# Mutating an antibody Fv against YfnB

The target was the putative HAD-hydrolase YfnB from Streptococcus cristatus, possibly a single domain of it.

Target sequence: MSYKFLLFDLDHTLLDFDTAEYIALTHFLEEQGVTEIQTYKDYYIPMNKGLWRDLEQGKISKPELVNTRFSRLFAHFGIEKDGAELAILYQQHIA

Starting Fv, numbered sequentially along each chain: VH: EVQLVESGGGLVKPGGSLKLSCAASGFDIGDALMSWVRQTPEKRLEWVAMIFRDSGRKYYPDSVKGRFTISRDNAKNTLYLQMSSLRSEDTAMYYCARLRFFEYIVYWGQGTLVTVSS VL: DIQMTQSPASQSASLGESVTITCLASQTILFDLAWYQQKPGKSPQLLIYAASNRRDGVPSRFSGSGSGTKFSFKISSLQAEDFVSYYCQQWWDKPLTFGGGTKLEIK

The predicted pose of the binder on its target:
Amino acid sequence: MSYKFLLFDLDHTLLDFDTAEYIALTHFLEEQGVTEIQTYKDYYIPMNKGLWRDLEQGKISKPELVNTRFSRLFAHFGIEKDGAELAILYQQHIA
Amino acid sequence: EVQLVESGGGLVKPGGSLKLSCAASGFDIGDALMSWVRQTPEKRLEWVAMIFRDSGRKYYPDSVKGRFTISRDNAKNTLYLQMSSLRSEDTAMYYCARLRFFEYIVYWGQGTLVTVSS
Amino acid sequence: DIQMTQSPASQSASLGESVTITCLASQTILFDLAWYQQKPGKSPQLLIYAASNRRDGVPSRFSGSGSGTKFSFKISSLQAEDFVSYYCQQWWDKPLTFGGGTKLEIK
């Protein structure tokens, strides 16, 4: 079950949501060859939360968000990757 | 328990107006992504309106844009659909719906029938 | 808009048989697809979300599969209450769109 939807549910306590997403994110980053996992997570978490807030405000579409959040992450660290391809790979870790 | 109860349907002539209501219970409507979905006599399901939690964003398909307005009153925990310039193809059962964020519909109301006929 | 092509529009089957319903999306929707059941005179009810996840309380004879553009919904060992209508729906992008529905009829 994907926990990505629960990031915008501020009125509910999420059992292990952040933990489950952190585990999936960690395995995904390891698969992509990242060694400085915590540094990537520290940038990704607030960036991703901001994207979901932008979606709620109509500033970004869901396809753009899902297909670019990882390419935005890697671009911040100077690495070009295909965001749509990364979206597919990440979903395999949270399934 | 989450419940959605629609009302305000009826018979209306083409070009007329009608306002549907959906009384919500078991959750705060201001915390949810709410929508209206209609089912035509041919049994096709069509999304017709969406309102975001921040109450500032509303979305409509081209088939109803400019004629339908979704709104809500958080104090009354009620969702509305104001319909104007009604056409015969707007004849349908209208369901109030709560989505799980920008995903699937978790709760449907029982529906209220709108018939647009001369 | 993302078009959802659901087939078949109707299907006859006997108790205890299995049936498969298909939805094709006009573009990739990853696995952002839900399946609903609608009994006569009632509103649709969610059975399956994210292509393959059963909602709590849905019997195990209902299953879903697929990703990208092609999705399948299967009912194994059909029971009398299963002879109703079924719809798929994509939630990848607005407008939200539904398949045309499948009416399942008992032989």
């Amino acid at each position: 079950m994907s926990y990505k939807f629960l990031l915008f549910d501020l009125d509910h306590t999420l059992l292990d949501f952040d933990t489950a997403e952190y585990i999936a994110l960690t395995h995904f980053l390891e698969e992509q060859g990242v060694t400085e996992i915590q540094t990537y997570k520290d940038y990704y978490i607030p960036m991703n939360k901001g994207l979901w807030r932008d979606l709620e405000q109509g500033k970004i579409s869901k396809p753009e968000l899902v297909n670019t959040r990882f390419s935005r992450l890697f671009a911040h660290f100077g690495i070009e990757k295909d965001g749509a391809e990364l979206a597919i790979l990440y979903q395999q870790h949270i399934a | 328990e989450v419940q959605l109860v629609e009302s305000g349907g009826g018979l209306v002539k083409p070009g007329g107006s009608l306002k549907l209501s959906c009384a919500a219970s078991g959750f705060d409507i201001g915390d949810a992504l709410m929508s209206w979905v209609r089912q035509t006599p041919e049994k096709r399901l069509e999304w017709v309106a969406m309102i975001f939690r921040d109450s500032g964003r509303k979305y409509y398909p081209d088939s109803v844009k400019g004629r339908f307005t979704i709104s809500r009153d958080n104090a009354k925990n009620t969702l509305y659909l104001q319909m104007s310039s009604l056409r015969s193809e707007d004849t349908a059962m209208y369901y109030c719906a709560r989505l799980r964020f920008f995903e699937y519909i978790v709760y449907w109301g029982q529906g209220t029938l709108v018939t647009v006929s001369s | 808009d993302i078009q959802m092509t659901q087939s078949p529009a109707s299907q006859s089957a006997s108790l205890g048989e299995s049936v498969t319903i298909t939805c094709l999306a006009s573009q990739t929707i990853l696995f952002d697809l839900a399946w609903y059941q609608q009994k006569p005179g009632k509103s649709p009810q969610l059975l399956i979300y994210a292509a393959s996840n059963r909602r709590d309380g849905v019997p195990s004879r209902f299953s879903g599969s697929g990703s990208g553009t092609k999705f399948s919904f299967k009912i194994s060992s059909l029971q009398a209450e299963d002879f109703v209508s079924y719809y798929c729906q994509q939630w990848w992008d607005k407008p939200l769109t539904f398949g045309g529905g499948t009416k399942l009829e008992i032989k």

Every structure and binding change described here was predicted by computer, and none was measured.

## 1. H:E103M + L:W92L

H:E103M + L:W92L was predicted to hurt binding. In the starting design, L:W92 of CDR-L3 lay against P63, V66 and N67, while H:E103 of CDR-H3 had no stable contact (H: and L: mark the heavy and light chains; unprefixed residues are the target's). The mutant could not be placed reliably on the target. Leucine may have been too small to replace the broad indole ring, but the two mutations were not tested separately.

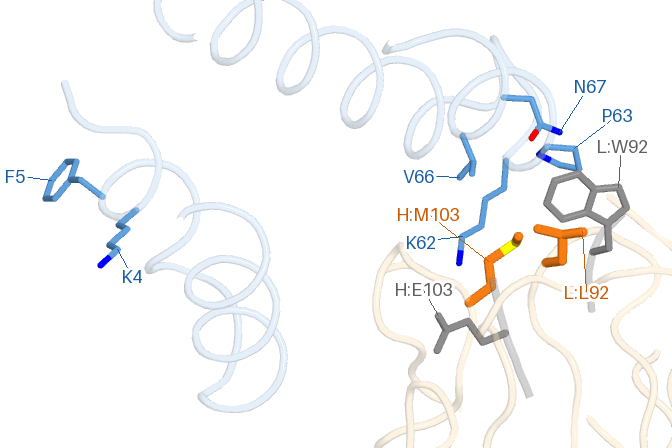
L:W92L and H:E103M with target residues including P63, V66 and N67; old side chains are gray, new ones orange and target residues blue. In every panel, a dashed line is a polar contact in that particular model; the text goes by what most predictions agree on, which may be fewer bonds.

## 2. H:F101G

Compared with the starting design, H:F101G was predicted to make a poorer binder. The phenylalanine in CDR-H3 had rested on F8 and W52, and with glycine no dependable pose emerged. Glycine both removes the side chain and loosens the backbone, so the cost may have lain in loop shape as well as packing.

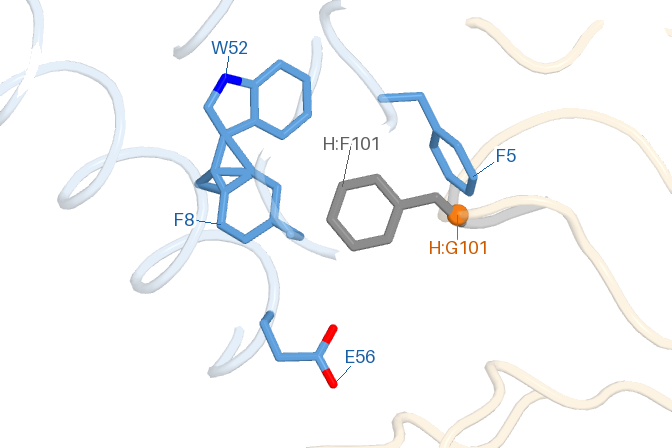
H:F101G laid onto the earlier pose, with target F5, F8, W52 and E56.

## 3. H:Y59F + H:F102L

H:Y59F + H:F102L was predicted to bind less well than the starting design. H:Y59 in CDR-H2 had only grazed G58, whereas H:F102 in CDR-H3 had packed against L55 and E56. The mutant's placement was uncertain. Losing the ring at H:102 seemed the likelier cause, though this pair could not establish that.

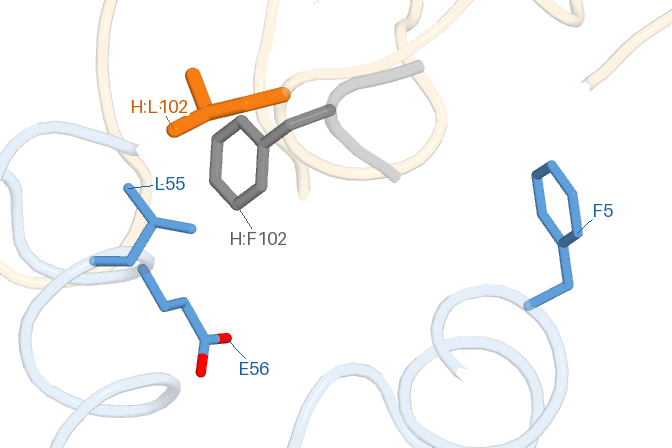
H:F102L with target F5, L55 and E56.

## 4. L:L30A

L:L30A gave a worse binder in the prediction. This CDR-L1 leucine had only brushed V66 and I88, yet the alanine mutant had no reliable pose. Such light contact hardly explained the loss; the leucine may also have supported its loop.

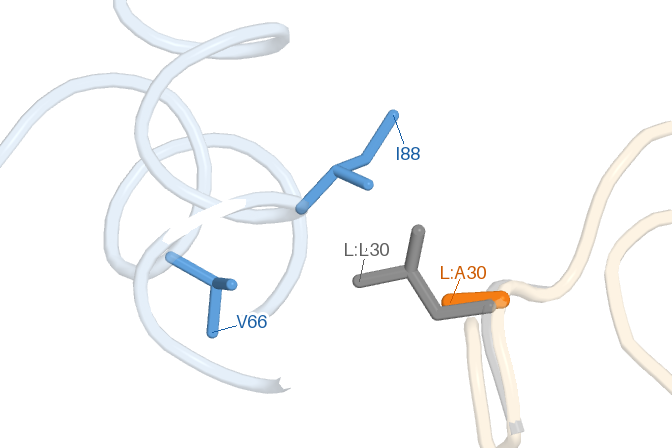
L:L30A laid onto the earlier pose, with target V66 and I88.

## 5. H:F102N

When H:F102N was modeled, the complex was destabilized. A small polar amide replaced the ring that had covered L55 and E56, and no convincing pose remained. Together with the earlier leucine mutant, this suggested that the position needed a large, flat, nonpolar surface.

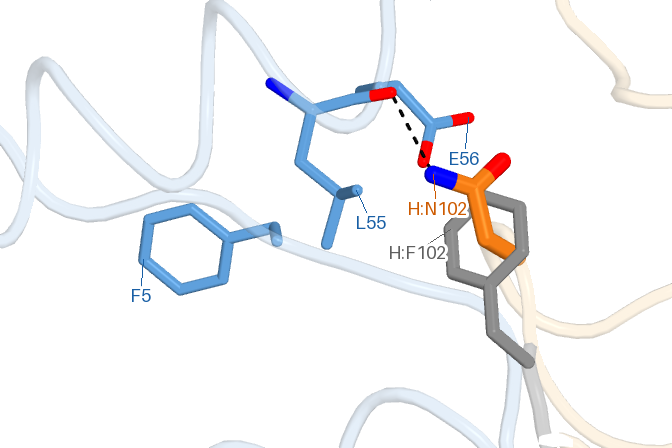
H:F102N with target F5, L55 and E56.

## 6. H:Y59N + L:Y49K

For H:Y59N + L:Y49K, the predicted result was parity with the starting design, which was retained. H:N59 gave up the faint touch on G58, and framework position L:49 had no stable contact with either side chain. As the pose shifted, H:F52 gained packing on Q57 and G58, and H:R57 on G58, while H:F102 lost E56 and L:W92 lost N67. These changes may have offset each other.

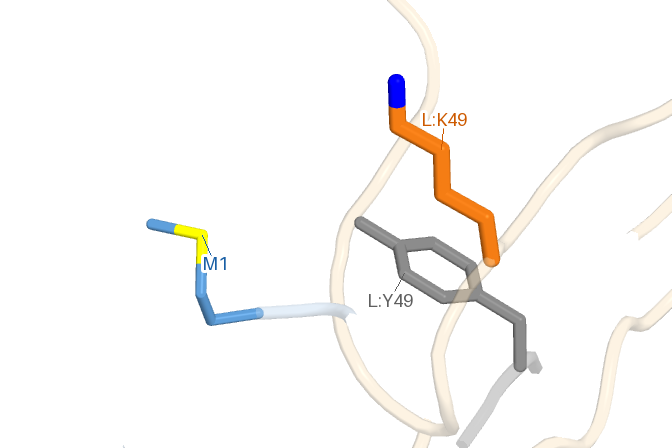
L:Y49K with target M1.

## 7. L:D93Q

L:D93Q hurt predicted binding. The CDR-L3 aspartate had sat against P63, and the glutamine mutant could not be positioned with confidence. A longer, neutral side chain may have fitted poorly there, although a proline contact alone did not explain a preference for aspartate.

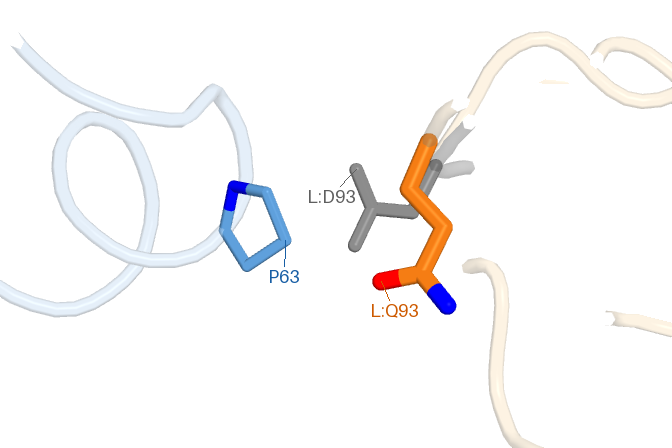
L:D93Q with target P63.

## 8. H:R57Y

Against the starting design, H:R57Y was predicted to make a better binder. The CDR-H2 arginine had packed on Q57 and hydrogen-bonded to its backbone. Tyrosine lost that bond but lay across both Q57 and G58, and H:S55 gained a hydrogen bond to the E56 backbone. Glycine leaves the main chain exposed, which probably suited a flat ring. This mutant became the best design so far.

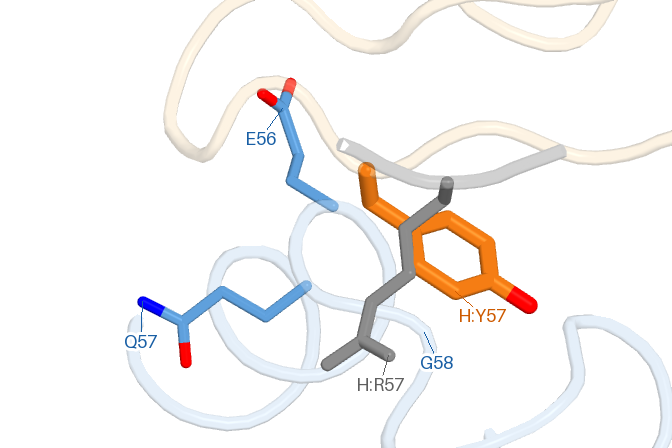
H:R57Y with target E56, Q57 and G58.

## 9. H:F101N + L:F31I

H:F101N + L:F31I was expected to bind better than the best design so far, and both mutations were kept. H:F101 had by then been packing on W52, L55 and E56; asparagine made no stable contact. In CDR-L1, L:I31 preserved the packing on Q91 and added a backbone hydrogen bond to it. The pose shifted, ending a like-charge approach of H:D54 to E56 and the contact of H:R100 with target L7.

The new bond and reduced repulsion may have helped, but neither mutation could be credited alone. The ring at H:101 was dispensable here, so glycine's earlier cost may have reflected flexibility.

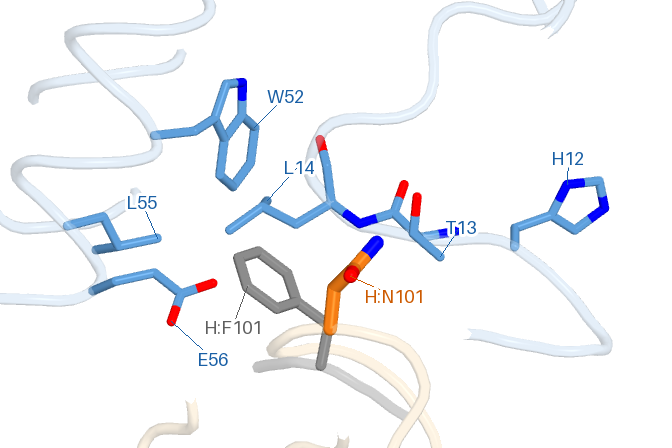
H:F101N with target residues including W52, L55 and E56.

## 10. L:R55A + L:W91F

L:R55A + L:W91F gave a better predicted binder and was carried forward. Position L:55 in CDR-L2 had no stable contact before or after. In CDR-L3, L:F91 kept the backbone hydrogen bond to K62, an interaction that did not require tryptophan. The pose moved, but the contacts did not explain the gain or show which mutation produced it.

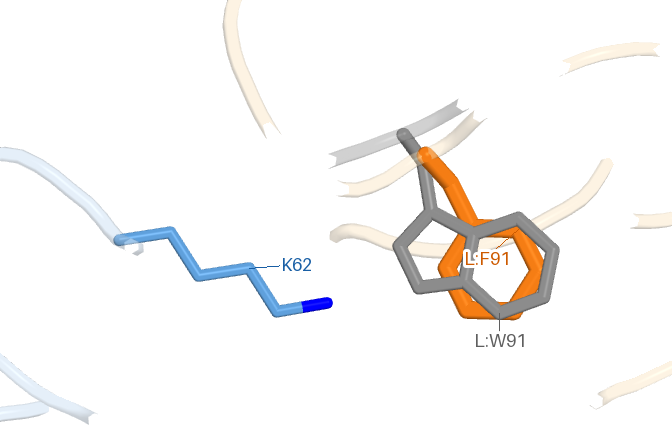
L:W91F with target K62.

## 11. H:F52M + H:R100Y

When H:F52M + H:R100Y was modeled, the stability of the complex was essentially unaffected, and neither mutation was kept. Methionine in CDR-H2 packed on E56 as phenylalanine had. In CDR-H3, H:Y100 reached D11 and H12, where arginine had made no stable contact, and H:F102 picked up W52 in a shifted pose. The extra contacts brought no evident net benefit.

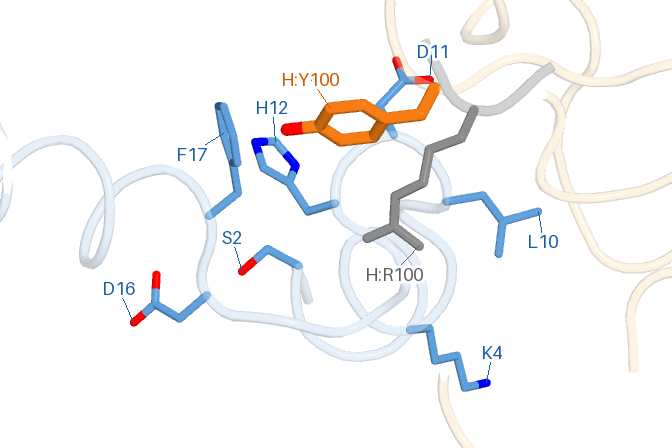
H:R100Y with target residues including L10, D11 and H12.

## 12. H:Y104R

For H:Y104R, the predicted result was a gain over the best design so far, which it replaced. Neither side chain at this CDR-H3 position made stable contact with the target. However, the pose shifted and H:F102 gained a backbone hydrogen bond to K62. The benefit was therefore probably indirect, through the placement of the loop.

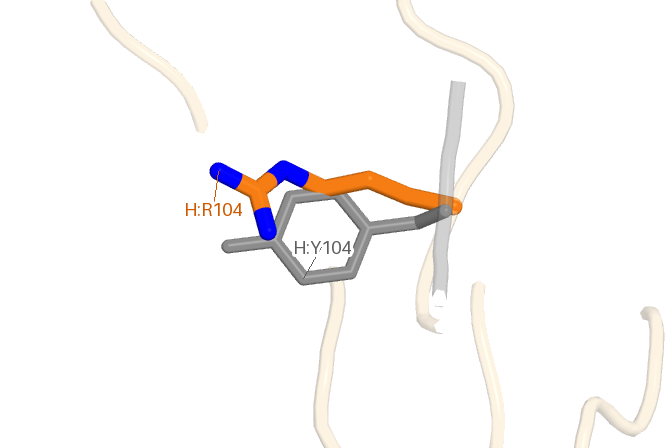
H:Y104R, with no target residue close enough to be drawn.

## 13. H:F52M + H:R100Y

Now on the design carrying H:R104, H:F52M + H:R100Y neither helped nor hurt predicted binding appreciably, and was set aside. H:M52 again maintained the packing on E56, but H:Y100, like the arginine, found no stable partner. The similar outcome suggested that its earlier contacts with D11 and H12 had mattered little.

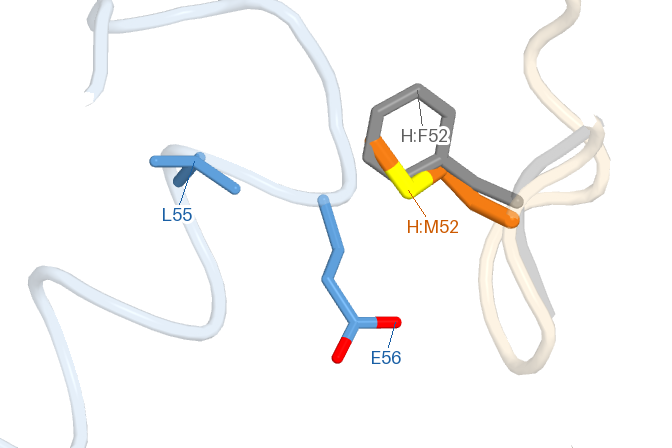
H:F52M with target L55 and E56.

## 14. L:D32N

Against the best design so far, L:D32N was predicted to make a poorer binder. The CDR-L1 aspartate had formed a salt bridge with K62, which the similarly sized but neutral asparagine reduced to a hydrogen bond. In the shifted pose, H:L33 gained packing on E56 and H:F52 on Q57 and G58, while H:Y57 lost Q57. The new packing apparently could not make up for the lost charge pair and tyrosine contact.

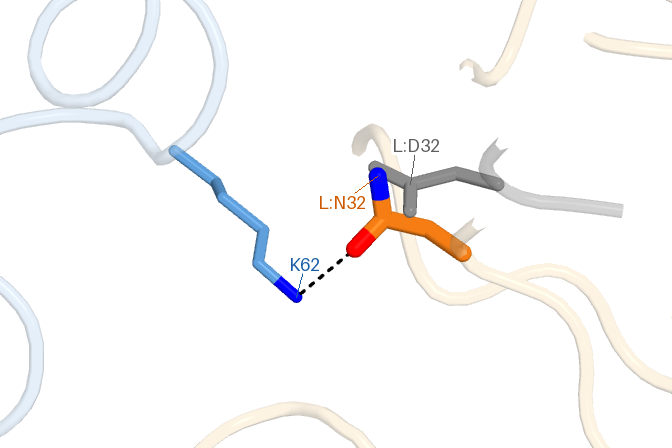
L:D32N with target K62.

## 15. H:F52M

In predicted binding, H:F52M alone was on par with the best design so far, and it was not adopted. The pose shifted, but methionine still packed on E56. A sizable nonpolar side chain seemed sufficient here, aromatic or not.

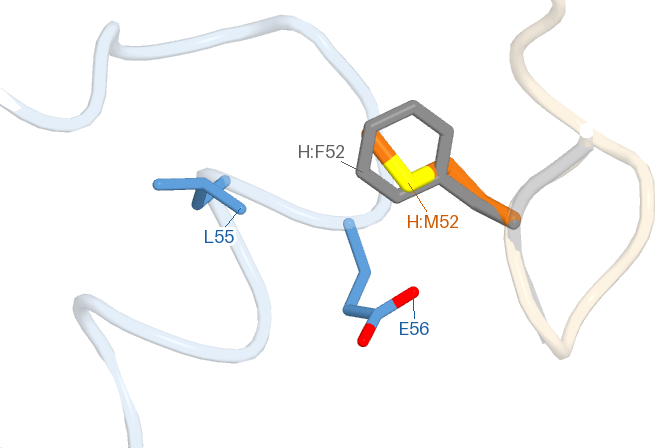
H:F52M with target L55 and E56, the old binder laid onto the new pose.

## 16. H:F52M + L:N53R

H:F52M + L:N53R gave no clear change in predicted binding, so the best design so far stood. H:M52 again lay on E56. With a shift in pose, L:R53 in CDR-L2 formed a salt bridge to D18, where asparagine had had no stable contact. Since H:F52M alone was neutral, the bridge seemed to add little, perhaps because water competes well for exposed charges.

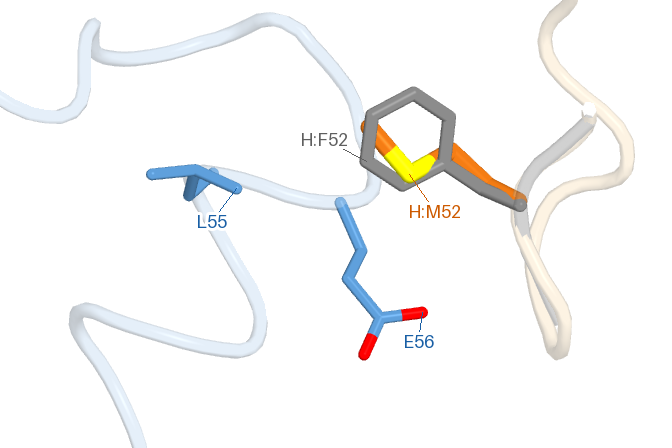
H:F52M with target L55 and E56, the old binder laid onto the new pose.

## 17. H:I29F + H:R100Y

When H:I29F + H:R100Y was modeled, the complex was destabilized relative to the best design so far. Position H:29 in CDR-H1 had no stable contact in either form, and H:Y100 gained packing on H12, so these contacts did not explain the loss. H:R100Y had been tolerated alongside H:F52M, hinting that the bulkier H:F29 disturbed its own loop, though it was never tested alone.

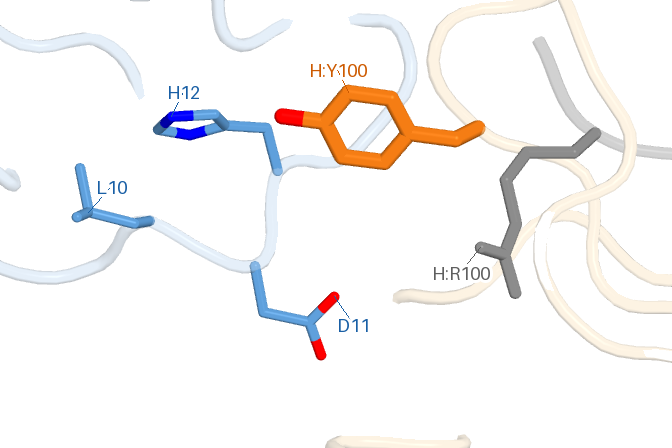
H:R100Y with target L10, D11 and H12.

## The final design and what the target favors

The best design overall was mutant 12, carrying H:R57Y + H:F101N + H:Y104R + L:F31I + L:R55A + L:W91F. It was predicted to bind far better than the starting design, with moderate confidence in the modeled interface.

Final sequences: VH: EVQLVESGGGLVKPGGSLKLSCAASGFDIGDALMSWVRQTPEKRLEWVAMIFRDSGYKYYPDSVKGRFTISRDNAKNTLYLQMSSLRSEDTAMYYCARLRNFERIVYWGQGTLVTVSS VL: DIQMTQSPASQSASLGESVTITCLASQTILIDLAWYQQKPGKSPQLLIYAASNRADGVPSRFSGSGSGTKFSFKISSLQAEDFVSYYCQQFWDKPLTFGGGTKLEIK

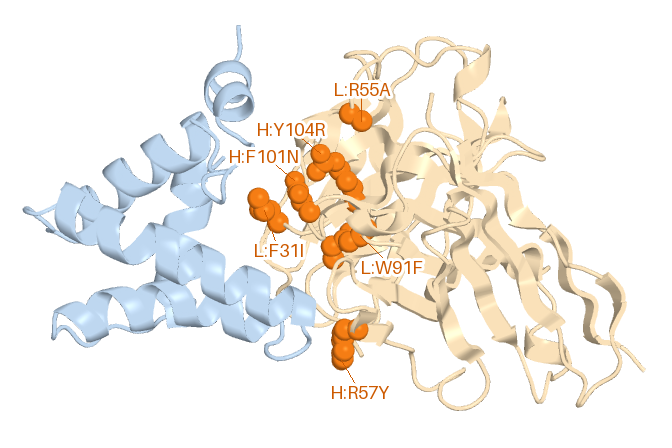
The final complex, with the target pale blue, the binder pale orange and side chains that differ from the start as orange spheres.

On the heavy chain, the predictions favored aromatic rings at H:102, against W52, L55 and E56, and at H:57, across Q57 and G58. E56 was also held by a salt bridge from H:R53, a hydrogen bond from H:S55 to its backbone, and packing from H:52, where phenylalanine and methionine served about equally.

On the light chain, they favored a negative charge at L:32 facing K62, which also made backbone hydrogen bonds with L:F91 and H:F102. L:I31 covered Q91, L:D93 sat on P63, and L:W92 spanned P63, V66 and N67, although the evidence for tryptophan came only from a double mutant. Arginine was preferred to tyrosine at H:104, apparently for indirect reasons.

The predictions argued against neutralizing L:D32, swapping L:D93 for glutamine, shrinking H:F102 or L:L30, placing glycine at H:101 and, less certainly, enlarging H:I29. Reaching toward D11, H12 or D18 brought no predicted gain, so the favored binder stayed centered on the stretch from W52 to N67, with additional support at Q91.